A nanobody against Maritalea gamma-glutamylcyclotransferase

The target is gamma-glutamylcyclotransferase from Maritalea, possibly just one domain of it: MSTYFYFAYGSNLLNERLQNRCPTARPVANAFAPGYGVNFGKIGHDDHGGSGKGTIFKSDNANERVYGVVYEMHLEEASILDRIEGIHLTLPTTYIRDANFLVHTDAGDQFQTVTYIAEPDQTPPKPYQWYWALCLSGAIQNDLPKAHQEHLASFEHMPDPDPQRPGKLEAEMLLKKAGFDYLLGPEAA

The starting design is a nanobody of 121 residues: QVQLVESGGGLVQAGGSLRLSCAASGFIFSDRIMYWYRQAPGKEREWVAAISKSGDSARYADSVKGRFTISRDNAKNTVYLQMNSLKPEDTAVYYCNVRRGSRPGGAKQYWGQGTQVTVSA

Modelled complex:
Amino acid sequence: MSTYFYFAYGSNLLNERLQNRCPTARPVANAFAPGYGVNFGKIGHDDHGGSGKGTIFKSDNANERVYGVVYEMHLEEASILDRIEGIHLTLPTTYIRDANFLVHTDAGDQFQTVTYIAEPDQTPPKPYQWYWALCLSGAIQNDLPKAHQEHLASFEHMPDPDPQRPGKLEAEMLLKKAGFDYLLGPEAA
Amino acid sequence: QVQLVESGGGLVQAGGSLRLSCAASGFIFSDRIMYWYRQAPGKEREWVAAISKSGDSARYADSVKGRFTISRDNAKNTVYLQMNSLKPEDTAVYYCNVRRGSRPGGAKQYWGQGTQVTVSA
Repeated sequence: MSTYFYFAYGSNLLNERLQNRCPTARPVANAFAPGYGVNFGKIGHDDHGGSGKGTIFKSDNANERVYGVVYEMHLEEASILDRIEGIHLTLPTTYIRDANFLVHTDAGDQFQTVTYIAEPDQTPPKPYQWYWALCLSGAIQNDLPKAHQEHLASFEHMPDPDPQRPGKLEAEMLLKKAGFDYLLGPEAA
Repeated sequence: QVQLVESGGGLVQAGGSLRLSCAASGFIFSDRIMYWYRQAPGKEREWVAAISKSGDSARYADSVKGRFTISRDNAKNTVYLQMNSLKPEDTAVYYCNVRRGSRPGGAKQYWGQGTQVTVSA
């Protein structure tokens, strides 16, 4: 069975979220990309306007790093992941697949990965609380550096205006299953 | 300073072809997603295409999919738009665009001066 590496830095940091859609996904390393930052600058797509969603950007600070998880994926699931990331959509805010994204471990190993990048929007909306919680919970679950966890935790977020949004309900179920539903409490900022 | 210079526009009959170029400087070109936009008179600027850093992935607006091809040459710091089967509704000023993300969020956009494409019936 042929495999490839996927670098997750957003909501797919929570293993349960990615494995719910791509059951063969297996986390194999924590890694970082030097010279990159992360924010919630991608405009999400939905019926009521979108959450800010995670993306990475080449930073003006050469010492900045984005941390994430390298997953090993079965190649036959590549089209499933592409659909999850909205590659089939024809919107200006759509992620673009990058098949040659180099990441590094603290031990000095390197991985050539697939990842999904949308350059941040000029004035992005805040992430919905459930989306923000998926990202932060994944960072905690995988023991990404504490400074990176604190950085993700520092982003302002907002309630989802649609209490019955299927994505919200799924996220809340996964967060509860993984023991992270405490992140859905009152807005702490 | 970021500079983007478009060229290759002109007058062409419907069904014809044009190839636009955008020469980029003032940033590491191979590190950035590049975009094409267009603006017809009296209309809002609209997205046309985007291309990944390496050039191996591209996305298109529905109105141009199958007719336009975005490409790039990272050795020449240039992004291209091959426009085939042109229609009068493709008449617009075409702009290339690059974005520069920042903390805590958002991005600054940089635009060229544009190149005029006119498609006659």

This design has no reliably modelled position on the target. All structures and binding outcomes here are computed, not measured. Numbering is sequential along each chain rather than by an antibody scheme, and mutations always refer to the binder.

Variant 1. I33E, in CDR1, decreases predicted affinity. A hydrophobic side chain becomes a carboxylate, which is costly to bury, but neither design docks convincingly enough for contacts to explain the result.

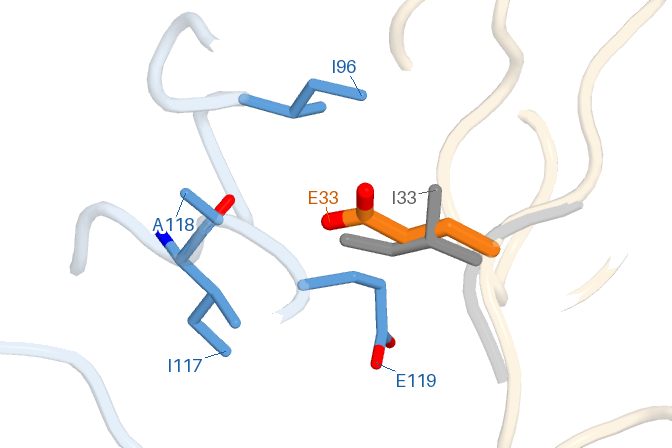
I33E beside target Ile96, Ile117, Ala118 and Glu119, with the old side chain gray, the new one orange and target residues blue. Each close-up shows one of several predicted models, with close polar atoms joined by dashes; a bond that most other predictions lack is treated as absent in the text.

Variant 2. Predicted affinity decreases with S52P, in CDR2. Proline removes a hydroxyl and restricts the backbone, which may strain the loop, though the pose remains uncertain.

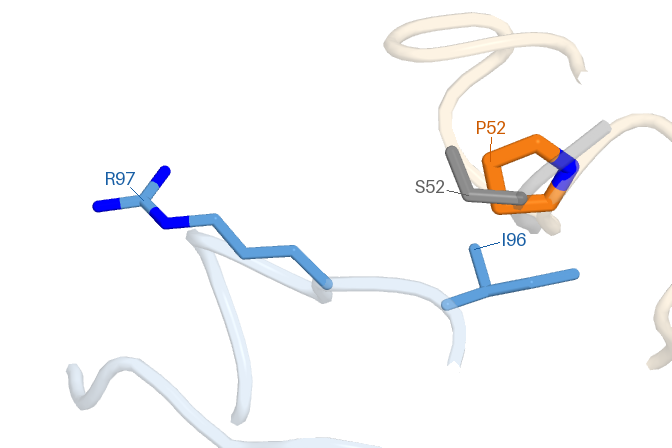
S52P near target Ile96 and Arg97.

Variant 3. D31E/S57R decreases predicted affinity. It lengthens an acid in CDR1 and adds a large cation to CDR2. With no dependable pose and two simultaneous mutations, the cause is unclear.

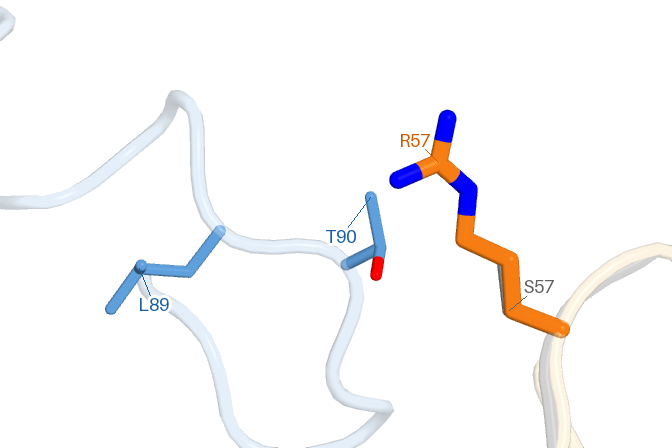
S57R near target Leu89 and Thr90, with the old binder overlaid on the new pose.

Variant 4. R103L leaves predicted affinity about the same. Trading a CDR3 charge for a hydrophobic side chain produces no settled interface.

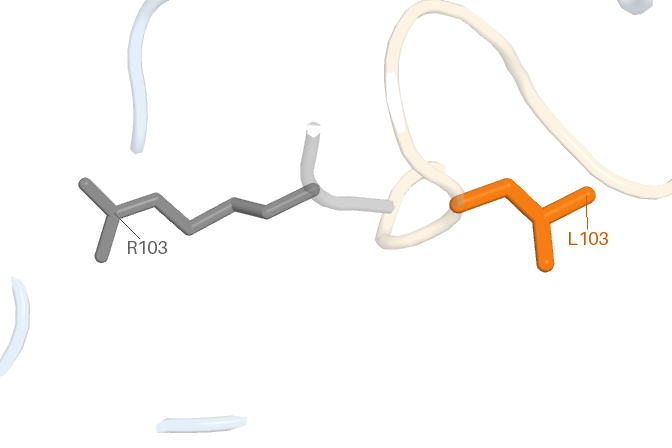
R103L, with the old binder overlaid on the new pose and no target residue close enough to draw.

Variant 5. With A107S, in CDR3, predicted affinity is essentially unchanged. Definite contacts do appear: serine, small and carrying a hydroxyl, hydrogen-bonds to the backbone of the target's Pro120, Asp121 and Gln122 loop and rests against Pro120. Its own backbone also bonds to that of Asp121. Even so, the starting design remains the best so far.

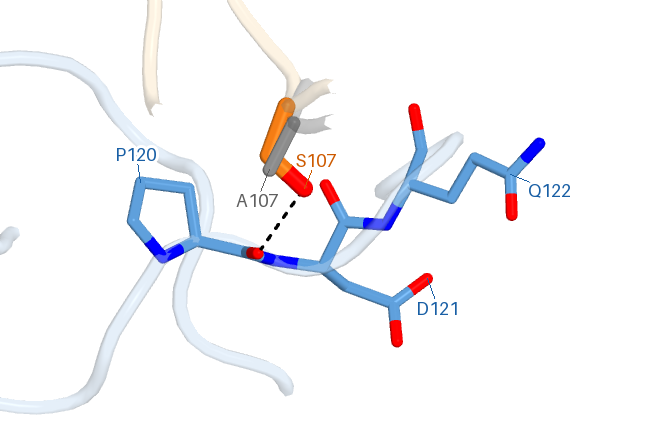
A107S with target Pro120, Asp121 and Gln122.

Variant 6. A107I decreases predicted affinity. The pose is uncertain, as with alanine. Isoleucine is bulky and lacks serine's hydroxyl, so it may suit a stretch of polar backbone poorly.

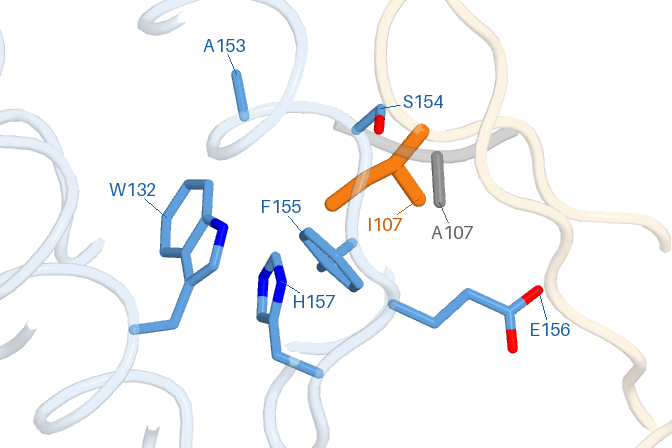
A107I near target Trp132, Phe155 and His157, with the old binder overlaid on the new pose.

Variant 7. R100K/A107S increases predicted affinity. Where the start had no defined contacts, Lys100 in CDR3 forms a salt bridge with target Asp60, and Ser107 grips the same loop as in variant 5. Since A107S alone made little difference, lysine appears to supply the gain, perhaps with serine's help. Arginine is also positive, so lysine's shape probably matters. This pair becomes the best design so far.

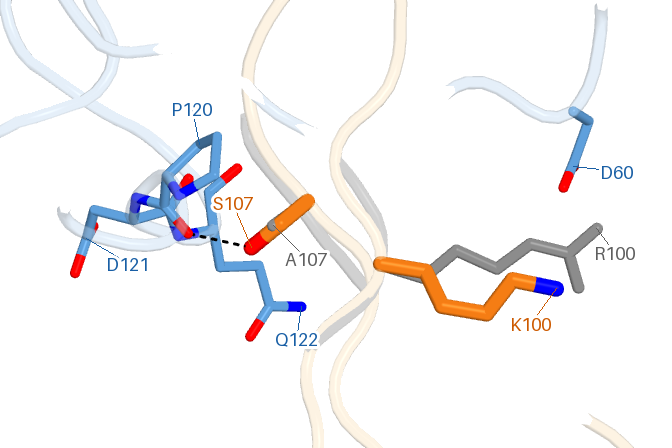
R100K/A107S with target Asp60, Pro120, Asp121 and Gln122.

Variant 8. Predicted affinity holds steady with S52N/A58D, both in CDR2. Ser52 only grazed target Ile96 and Arg97, whereas Asn52 packs against Ile96 and hydrogen-bonds to the Arg97 backbone. Asp58 brushes Ile96, where alanine had no lasting contact. The added contacts bring no net benefit, and the pair is dropped.

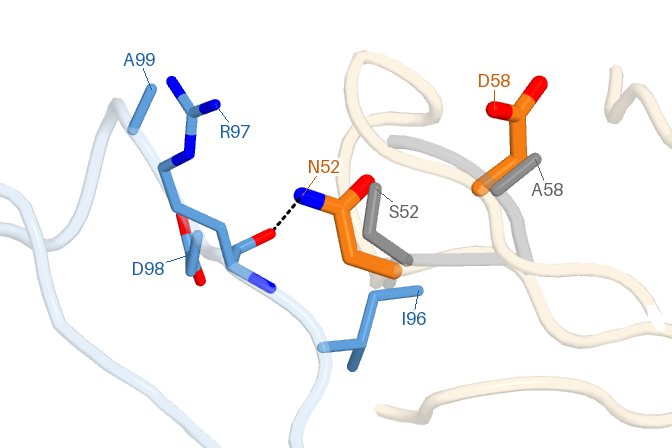
S52N/A58D beside target residues Ile96 to Ala99.

Variant 9. P104R, in CDR3, increases predicted affinity greatly. Proline had no persistent contact and arginine merely skims target Phe155, so direct contact hardly explains it. The gains lie elsewhere: binder Arg32 forms a salt bridge with target Asp60, the backbone of binder Ile33 hydrogen-bonds to target Glu119, and binder Tyr35 bonds to that residue's backbone. Removing proline may free CDR3 and let the nanobody seat better. The mutation is kept.

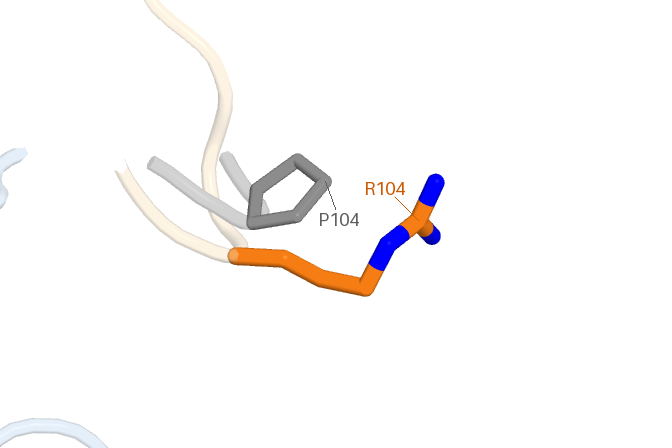
P104R, with no target residue near enough to draw.

Variant 10. G101V/S107R, both in CDR3, makes little difference to predicted affinity. Valine packs against target Phe57, which glycine scarcely reached. Arg107 retains hydrogen bonds to the target's Pro120 and Gln122 backbone but gives up serine's other contacts. Elsewhere, binder Tyr37 gains a bond to target Asp121, while binder Arg32 lets go of target Lys58 and Asp60. These and other shifts seem to cancel, and neither mutation is retained.

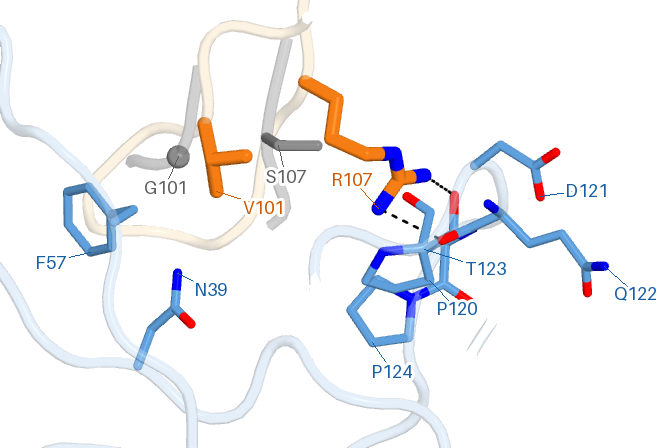
G101V/S107R with target Asn39, Phe57 and the Pro120 to Pro124 loop.

Variant 11. K53R, in CDR2, increases predicted affinity. Lysine already hydrogen-bonded to target Tyr36 and formed a salt bridge with Asp98. Arginine preserves both and adds packing against target Phe101. Its flat, charged guanidinium group plausibly suits a site combining an acid with aromatic rings. Arg53 is carried forward.

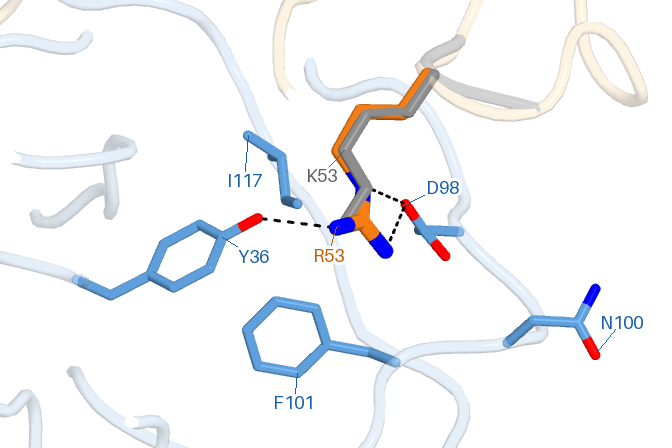
K53R among target Tyr36, Asp98 and Phe101.

Variant 12. Under R32K/Y35W, both in CDR1, predicted affinity barely moves. Lys32 keeps arginine's hydrogen bond to the target's Lys58 backbone but loses the packing there and the Asp60 salt bridge. Trp35, lacking tyrosine's hydroxyl, loses contact with target Glu119 and only grazes Pro92 and Ala118. The contacts do not explain why this is tolerated. The best design so far stands.

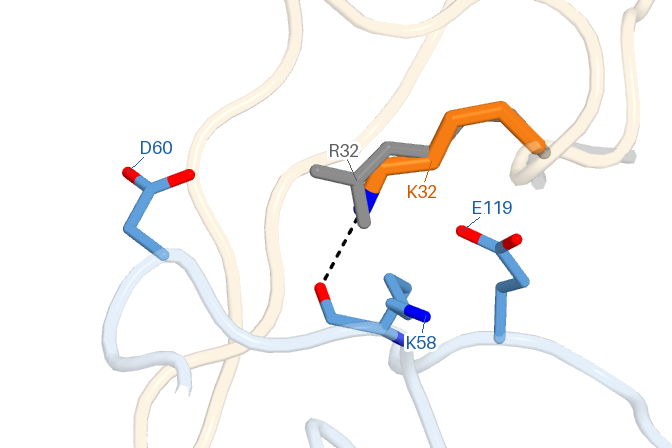
R32K near target Lys58, Asp60 and Glu119.

Variant 13. R53M/G101A decreases predicted affinity sharply. Methionine packs against target Tyr36 but loses arginine's hydrogen bond, Asp98 salt bridge and Phe101 contact. Ala101 packs against target Phe57 and Pro120, which glycine only brushed, and binder Tyr35 loses its bond to target Glu119. The missing charge at 53 is the likelier cause, since valine at 101 was tolerated in variant 10, but neither mutation is isolated.

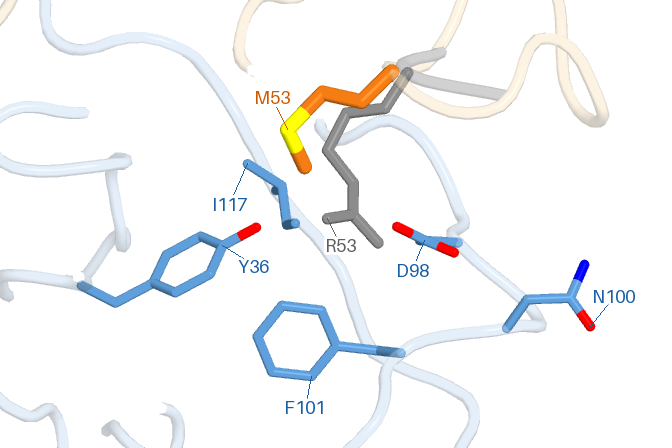
R53M among target Tyr36, Asp98 and Phe101.

Variant 14. K100G brings a large decrease in predicted affinity. Glycine has no side chain to reach target Asp60, so the salt bridge disappears. Binder Arg32 also loses its hydrogen bond to target Lys58, and binder Ile33 and Tyr35 lose theirs to Glu119. Lys100 thus seems to hold the wider interface in place.

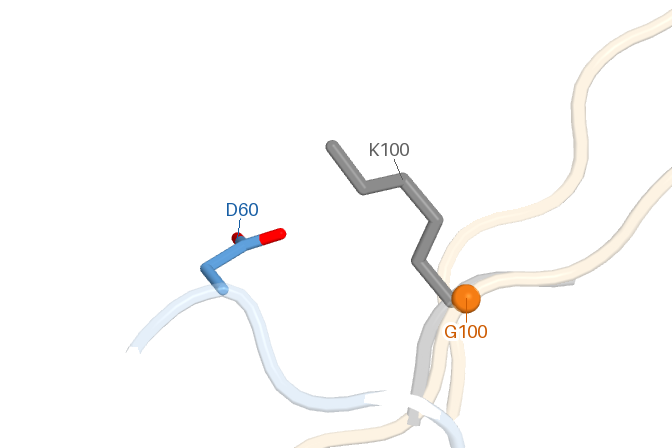
K100G beside target Asp60.

Variant 15. Predicted affinity increases with R59I/G105Q. In CDR2, Arg59 hydrogen-bonded to the backbone of target Ile87, Leu89 and Tyr95. Isoleucine gives up these bonds and the Ile87 packing but still lies against Thr94 and Ile96. In CDR3, Gly105 scarcely met target Asn39 and Phe155, while glutamine bonds to the Phe40 backbone and packs against Phe40, Pro124 and Phe155. Binder Ile28 and Asp31 also gain contacts with target Lys58 and Tyr36, respectively. Glutamine's reach may account for the gain, but the mutations are not tested separately. Both are kept.

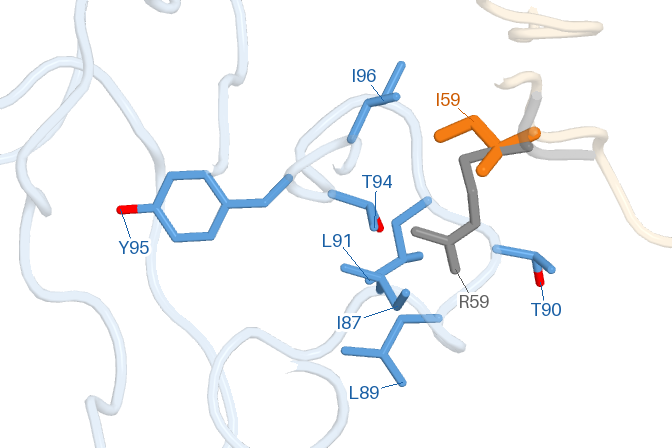
R59I near target Ile87, Leu89, Thr94, Tyr95 and Ile96.

The best design overall carries K53R/R59I/R100K/P104R/G105Q/A107S, with a confidently modelled interface and far higher predicted affinity than the start: QVQLVESGGGLVQAGGSLRLSCAASGFIFSDRIMYWYRQAPGKEREWVAAISRSGDSAIYADSVKGRFTISRDNAKNTVYLQMNSLKPEDTAVYYCNVRKGSRRQGSKQYWGQGTQVTVSA

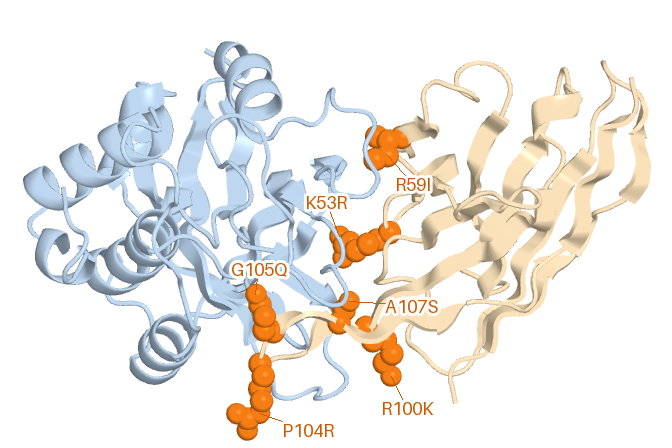
The final complex, with the target pale blue, the binder pale orange and side chains differing from the start as orange spheres.

The predictions favor positive binder side chains opposite two target acids: lysine at 100 for Asp60, and arginine at 53 for Asp98 and the neighboring Tyr36 and Phe101. They also favor arginine over proline at 104, probably for its effect on loop shape. Exposed target backbone suits polar partners, with Ser107 along Pro120 to Gln122 and Gln105 at Phe40, while hydrophobic Ile59 fits against Thr94 and Ile96. Each of these three helped only as part of a pair.

Unchanged binder residues complete the modelled interface. Ile33 packs against target Ile96 and Ile117 to Glu119, Trp47 covers Thr90 to Pro92, and Asp31 and Arg103 form salt bridges with Lys58 and Glu64, respectively. Above all, the predictions argue against removing the lysine at 100 and, less conclusively, the charge at 53. Glutamate at 33, proline at 52 and isoleucine at 107 are also disfavored, although they were tried only on the starting design, whose pose was uncertain.